# Designing an antibody Fv against cytochrome b-c1 complex subunit 6

The target is mitochondrial cytochrome b-c1 complex subunit 6 from Saccharomycetales.

Target sequence: MREECEKSESCHGYVHHFQECVERVQKEQEEEDYAHKAYKEDCVEEFFHLQHCINDCVAPKLFYKLK

Starting Fv, numbered sequentially along its heavy (H:) and light (L:) chains: VH: QVQLVQSGAEVKKPGSSVKVSCKASGGSDGYYSIGWVRQAPGQGLEWVGSVIVDLGITNYARKFQGRVTITADKSSNIAYMELTSLRFEDTAVYYCARNDLESPDGPPGHVTPALEVWGQGTTVTVSS VL: QSALTQPPSASGSPGQSVTISCTGTYNDIGRHNYVSWYQQHAGKVPKLMIFEVSKRPSGVPDRFSGSKSGNTASLTVSGLQAEDEADYYCSSLSSGIISFVFGGGTKLTVL

Computed backbone of the complex, before any changes:
């Protein structure tokens, strides 16, 4: 079920958006002065949007199986 | 009811490696993360890293970067933490914890990063 | 380290209130509302008491409350009881993909 939702039209874009954020943050963390930066990017919003999409997609399929 | 069961205690020599497992059972069929937290004797809690189980995406505390590898087998619901080049100061209890909690105030499927469910802990002792 | 700063100890008498502080930075406590508090009795696993700054999981009594202002979060334990004697840790979401930091812990003694 989760795999189907990851590939769905509604959630596939969120997977890529989150992966792009991961790449940006990983590159930022390699900067020499990273520890002293005043602002440091995170992927909190990207992850929660993705997780919300997957959970919404899985919830109807799980509920159907329980009936 | 999510339950997390960890592998047993380990005694290791300096310079070796340890791999601790964490098996999840029960819980929802949505995405979740497994976080690893350690506690040295008489010390506080220290975040080691985490993995988003279905994506295999990891995030490590800077202190452990290069020495820790966190993995997950989504088909078996087992997560692993491997720590290499062990030192005496790595002696600790290592906990796994589910690091997403469904928020009661949000829409269905809304989660928040909080460690509600903890494994029993795995004692790793580094001794010569 | 980017660890959150807590007082090492706190105390109060039964029935009183105690507040434990947790100070971080803009990149953790300051910009996000993902502060949690954990209670740990000696020899036990930690237990989640507060999440999202001020929310209680089911089964946690309302005498445990949380708040934050700027880069400092606070846990208030009112109506102190003997069983509240434990170590208390704050944690916050931090910079990174989805990263966390913990405070150093506060030993709460009920006198």
């Amino acid at each position: 079920m989760r795999e189907e939702c990851e590939k769905s039209e509604s959630c596939h874009g969120y997977v890529h958006h989150f992966q792009e954020c991961v790449e940006r943050v990983q590159k930022e963390q390699e900067e020499e002065d990273y520890a002293h930066k005043a602002y440091k990017e995170d992927c909190v919003e990207e992850f929660f949007h993705l997780q919300h999409c997957i959970n919404d997609c899985v919830a109807p399929k799980l509920f159907y199986k329980l009936k | 009811q999510v339950q997390l069961v960890q592998s047993g205690a380990e005694v290791k020599k300096p310079g070796s490696s340890v791999k601790v497992s964490c098996k999840a059972s029960g819980g929802s069929d949505g995405y979740y993360s497994i976080g690893w937290v350690r506690q040295a004797p008489g010390q506080g809690l220290e975040w080691v890293g985490s993995v988003i189980v279905d994506l295999g995406i990891t995030n490590y505390a800077r202190k452990f970067q290069g020495r820790v590898t966190i993995t997950a087998d989504k088909s078996s619901n087992i997560a692993y933490m491997e720590l290499t080049s062990l030192r005496f100061e790595d002696t600790a209890v290592y906990y796994c914890a589910r690091n997403d909690l469904e928020s009661p105030d949000g829409p269905p499927g809304h989660v928040t990063p909080a460690l509600e469910v903890w494994g029993q802990g795995t004692t790793v002792t580094v001794s010569s | 380290q980017s660890a959150l700063t807590q007082p090492p100890s706190a105390s109060g008498s039964p029935g009183q209130s105690v507040t434990i502080s947790c100070t971080g930075t803009y990149n953790d406590i300051g910009r996000h509302n993902y502060v949690s508090w954990y209670q740990q009795h000696a020899g036990k696993v930690p237990k989640l008491m507060i999440f999202e700054v001020s929310k209680r999981p089911s089964g946690v009594p309302d005498r445990f409350s949380g708040s934050k202002s700027g880069n400092t979060a606070s846990l208030t334990v009112s109506g102190l009881q003997a069983e509240d004697e434990a170590d208390y840790y704050c944690s916050s979401l931090s910079s990174g993909i989805i990263s966390f930091v913990f405070g150093g812990g506060t030993k709460l003694t009920v006198l």

Every structure and effect on binding described here is computed, not measured.

## The loops facing the target's Lys40 and Arg2

Does L:S95G weaken or strengthen the grip, given that L:Ser95 in CDR-L3 rests against the target's Lys40? (From here on, residues without a prefix are the target's.) Neither: predicted binding is essentially unchanged. The pose shifts and the glycine forms a backbone hydrogen bond with Asp42, but L:Ile97 leaves Val22 and Val25, so gains and losses may cancel.

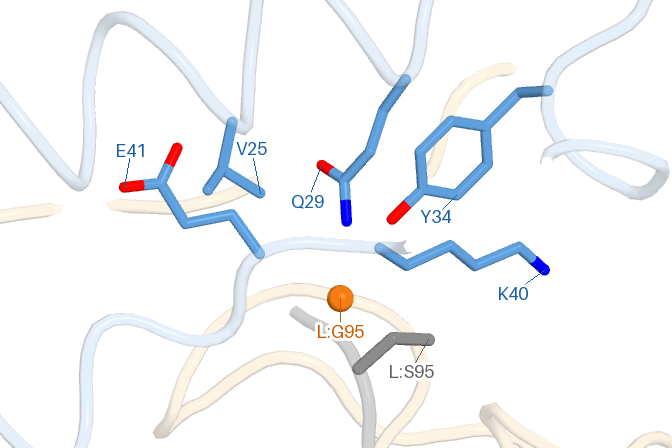
L:S95G near Lys40 and Glu41, with the old side chain gray, the new one orange and target residues blue. The close-ups each come from a single predicted structure, whose polar contacts are dashed; the text counts only contacts that most of the models share.

H:Asp54 in CDR-H2 forms a salt bridge with Arg2, close to the like charge of Glu6. Should we worry about H:D54E? No, it seems to leave modelled binding alone. The longer glutamate loses the bridge and lies near both Glu3 and Glu6, which suggests that the bridge contributes little in such acidic surroundings.

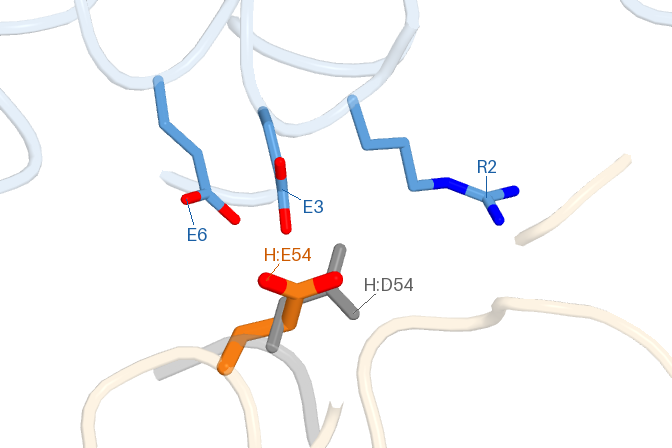
H:D54E with Arg2, Glu3 and Glu6.

H:Asp100 in CDR-H3 has no lasting contact with the target. How does H:D100G compare with the running best? It is predicted to bind much the same. Glycine makes no contact either.

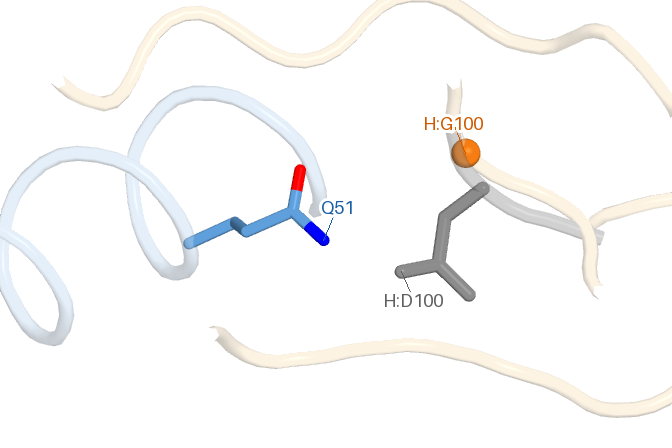
H:D100G near Gln51.

In CDR-L1, L:Tyr26 lies against Tyr39 and L:His32 just grazes Asp42. Does L:Y26T/L:H32N loosen or tighten the hold? Neither, by prediction. Both new residues are out of steady contact, while H:Val111 picks up Phe48. The old contacts appear dispensable in this pose.

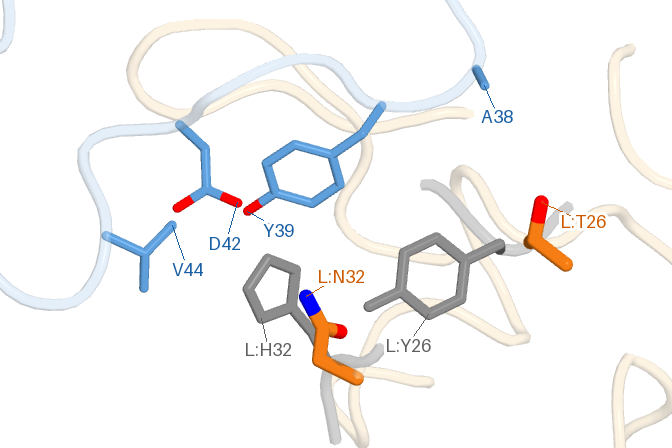
L:Y26T/L:H32N with Ala38, Tyr39, Asp42 and Val44.

Could L:S95A do harm where the serine meets Lys40? No, computed binding holds level. Alanine keeps that contact, so the hydroxyl seems unnecessary. The starting design remains the running best.

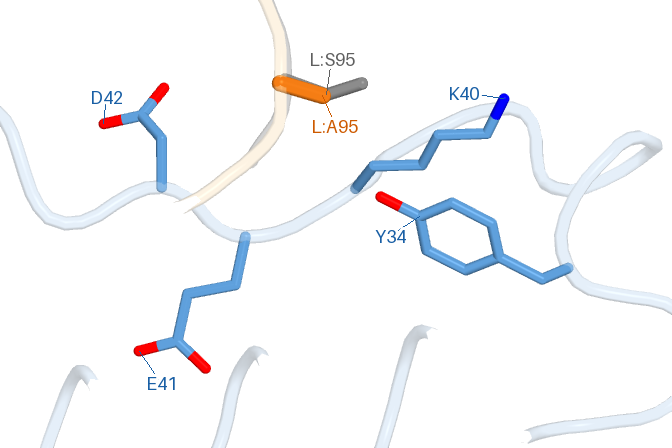
L:S95A beside Lys40, Glu41 and Asp42.

## CDR-H3, CDR-H2 and the light chain around Asp42

H:Thr112 in CDR-H3 makes no steady contact. How does H:T112N bind by comparison? More tightly, the prediction says, and it becomes the running best. Asparagine does not engage the target either, but the pose shifts: H:Asn59 hydrogen-bonds to Gln29, H:Arg62 bonds to the Glu31 backbone, and H:Leu101 meets Phe47. The benefit is probably indirect, through the loop's shape.

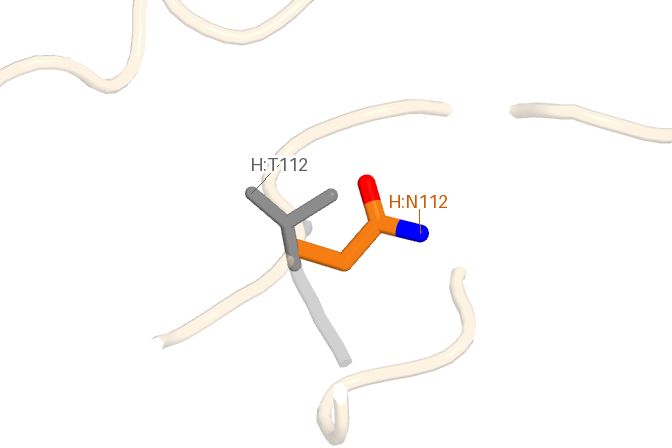
H:T112N, with the old binder laid onto the new pose and no target residue close enough to draw.

H:Ile52 in CDR-H2 touches Phe18, and L:Ser95 now hydrogen-bonds to the target's Tyr34. Does H:I52L/L:S95G weaken or strengthen the grip? It strengthens the predicted grip, and both changes are carried forward. Leucine stays on Phe18, the glycine backbone bonds to Gln29, and CDR-H3 gains hydrogen bonds to Gln51 and Asn55. L:S95G alone was neutral in the starting design, but the pose has since moved, so neither change can claim the credit.

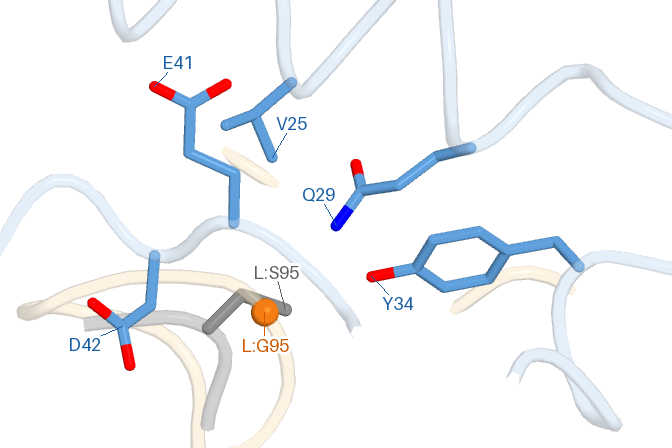
L:S95G with the target's Val25, Gln29, Tyr34 and Asp42.

L:His32 now hydrogen-bonds to Asp42 and touches Val44, while L:Gly95 bonds to Gln29. Is L:H32Y/L:G95S cause for concern? Yes, binding is predicted to worsen. Tyrosine keeps the histidine's partners and serine returns to the target's Tyr34, but the glycine's bond disappears, as does the one from H:Glu102 to Asn55. Either larger side chain might be unsettling the fit.

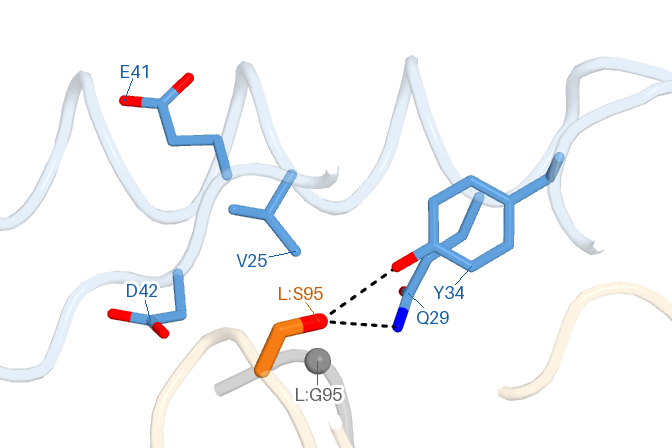
L:G95S with the target's Val25, Gln29, Tyr34 and Asp42.

How does L:H32F fare, replacing only that histidine beside Asp42 and Val44? It is predicted to bind far more weakly than the running best. Phenylalanine touches Asp42 but cannot hydrogen-bond to it, and the neighboring salt bridge from L:Arg31 to Asp42 is lost. In this pose, the carboxylate seems to need a polar partner.

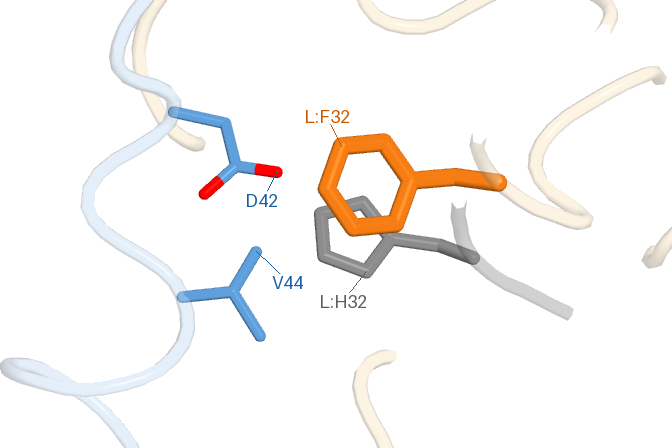
L:H32F with Asp42 and Val44.

## CDR-H3 and the helix carrying Gln51

H:Pro113 has no settled contact with the target. Does H:P113V loosen or tighten the hold? It tightens it in the model, giving a new running best. Valine makes no contact itself, but the H:Leu101 backbone now bonds to Gln51, and L:His32 and L:Leu93 close against Asp42. Removing proline's ring may let the loop settle more favorably.

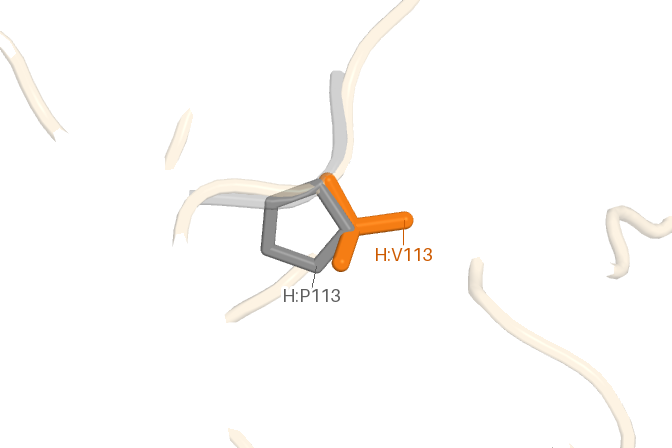
H:P113V, with no target residue close enough to draw.

H:His110 only brushes Phe48 and Gln51. Might H:H110L spoil binding? No, the prediction hardly moves. Leucine is just as peripheral, probably too little buried for its hydrophobicity to matter.

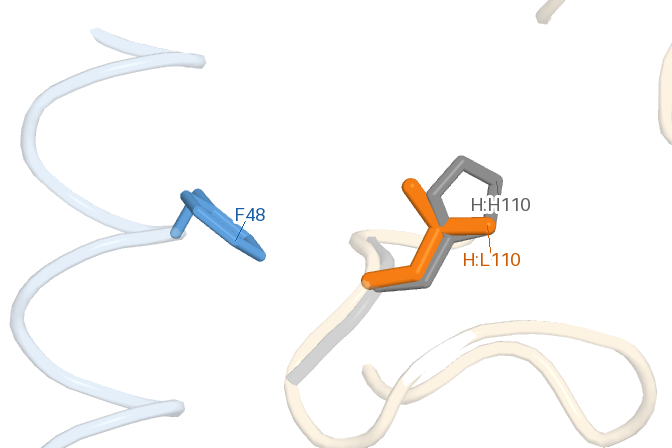
H:H110L near Phe48.

The backbone of H:Gly109 hydrogen-bonds to Gln51. How does H:G109P compare? Its computed binding is far weaker. Proline touches His52, but the bond to Gln51 is gone. With no amide hydrogen and little backbone freedom, proline probably cannot make the turn that the loop needs here.

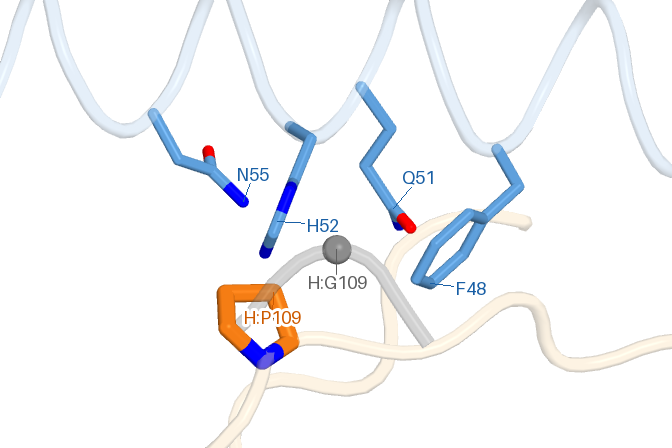
H:G109P with Phe48, Gln51, His52 and Asn55.

## The target's Lys37–Asp42 loop and the helices beside it

L:Arg31 in CDR-L1 lies along Tyr39, hydrogen-bonds to it and to the Lys40 backbone, and forms a salt bridge with Asp42. Does L:R31P weaken or strengthen the grip? It greatly weakens the predicted grip. Proline reaches none of these partners, and CDR-H3 also loses bonds to Gln51 and Asn55. The long, positive side chain appears to anchor the wider pose.

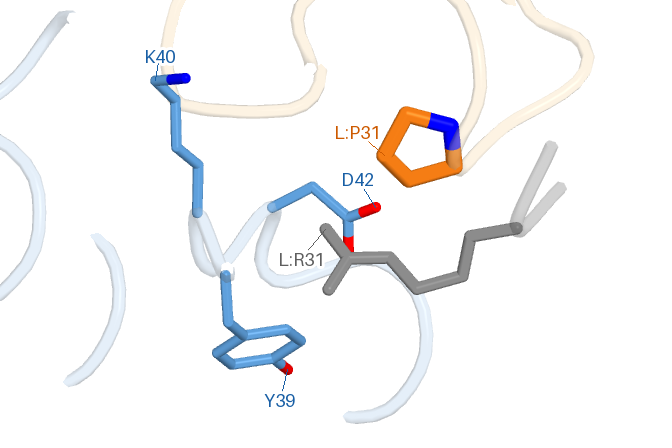
L:R31P with Tyr39, Lys40 and Asp42.

L:Asn27 hydrogen-bonds to the backbone of Lys37, Ala38 and Lys40, and L:Gly95 holds Gln29. Should L:N27P/L:G95N worry us? Yes, modelled binding declines. The new L:Asn95 keeps the bond to Gln29, but proline loses touch with the target loop, and H:Asn59 and H:Arg62 release Gln29 and Glu31. Losing the amide of L:Asn27 is a plausible cause, though the pair cannot be separated.

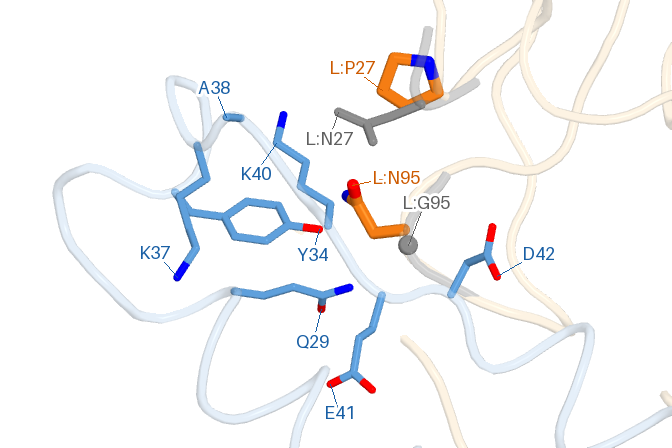
L:N27P/L:G95N with Gln29, Lys37, Ala38 and Lys40.

H:Tyr31 in CDR-H1 nestles among Arg2, Glu6, Phe47 and Ile54, hydrogen-bonding to Glu6. How does H:Y31T bind by comparison? Far more weakly, according to the prediction. Threonine bonds to Arg2 and Gln51 and still touches Phe47, but it loses Glu6 and Ile54, and CDR-H3 backbone bonds to Gln51 vanish. New hydrogen bonds apparently cannot replace a ring that spans the helices.

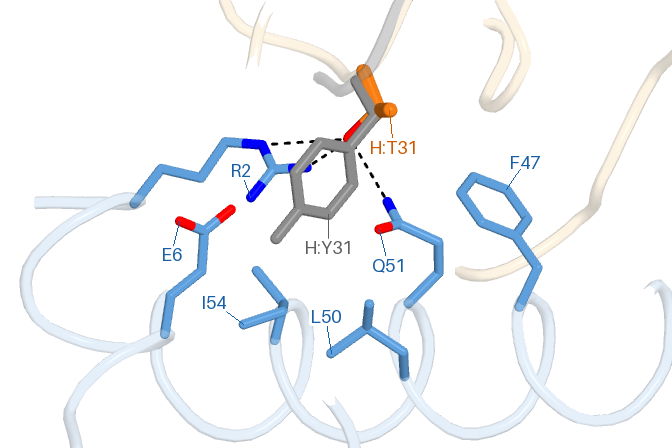
H:Y31T with Arg2, Glu6, Phe47, Gln51 and Ile54.

Does L:R31E loosen or tighten the hold, when the arginine engages Tyr39, Lys40 and Asp42? It loosens the computed hold sharply. Glutamate makes no steady contact, and Asp42 would be expected to repel it. Since uncharged proline also fares badly, losing arginine's contacts is the likelier common cause.

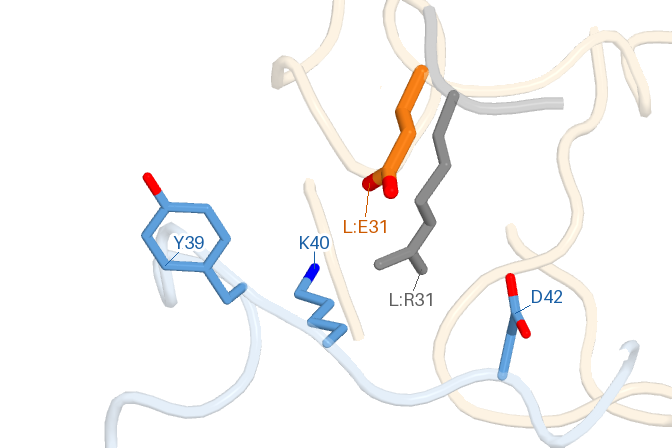
L:R31E with Tyr39, Lys40 and Asp42.

H:Gly109 bonds to Gln51, and L:His32 holds Asp42 and Val44. Could H:G109D/L:H32S damage binding? Yes, it is predicted to worsen. Aspartate keeps the backbone bond, touches Phe48 and adds hydrogen bonds to His52 and Asn55, whereas serine falls out of contact. The loss at L:His32 may outweigh those gains, but neither change is tested alone.

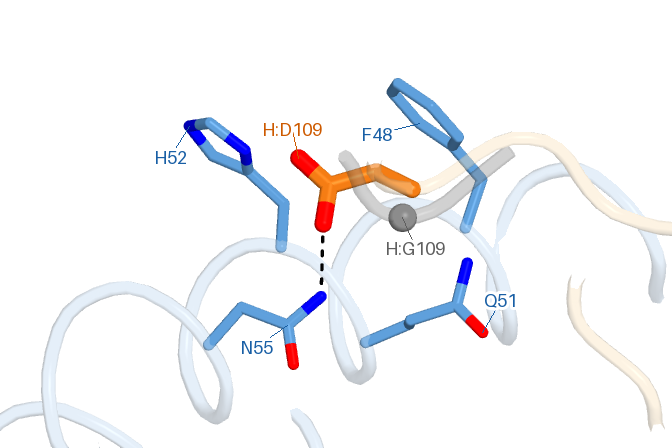
H:G109D with Phe48, Gln51, His52 and Asn55.

## What the target wants from a binder

The best design overall comes from the H:P113V round and carries H:I52L/H:T112N/H:P113V/L:S95G. It is predicted to bind far better than the start, with a confidently modelled interface.

Final sequence: VH: QVQLVQSGAEVKKPGSSVKVSCKASGGSDGYYSIGWVRQAPGQGLEWVGSVLVDLGITNYARKFQGRVTITADKSSNIAYMELTSLRFEDTAVYYCARNDLESPDGPPGHVNVALEVWGQGTTVTVSS VL: QSALTQPPSASGSPGQSVTISCTGTYNDIGRHNYVSWYQQHAGKVPKLMIFEVSKRPSGVPDRFSGSKSGNTASLTVSGLQAEDEADYYCSSLSGGIISFVFGGGTKLTVL

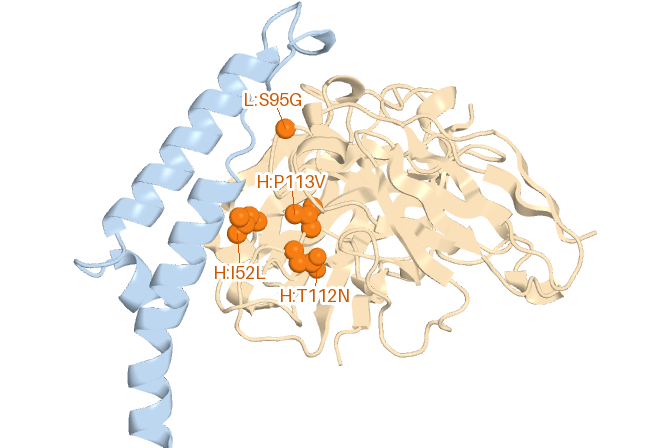
The final complex, with the target pale blue, the binder pale orange and side chains that differ from the start as orange spheres.

On the target's Lys37–Asp42 loop, the predictions favor polar partners: a long, positive arginine at L:31, a hydrogen-bonding histidine at L:32 and, less certainly, an asparagine at L:27 to hold the backbone.

On the helices, they favor a large aromatic with a hydroxyl at H:31, reaching from Glu6 to Phe47 and Ile54, and a glycine at H:109 whose backbone meets Gln51. Aliphatic side chains at H:52, H:55, H:57, H:101, H:111 and L:97 cover Phe18, Val22, Val44, Phe47 and Phe48, although these positions are largely untested. Glycine at L:95 suits the final pose, but its own contribution is unproven.

The predictions also favor asparagine at H:112 and valine at H:113, which seem to position CDR-H3 without touching the target. They argue against proline at H:109, proline or glutamate at L:31, phenylalanine at L:32 and a small residue such as threonine at H:31. Extra contacts elsewhere do not appear to make up for losing these anchors.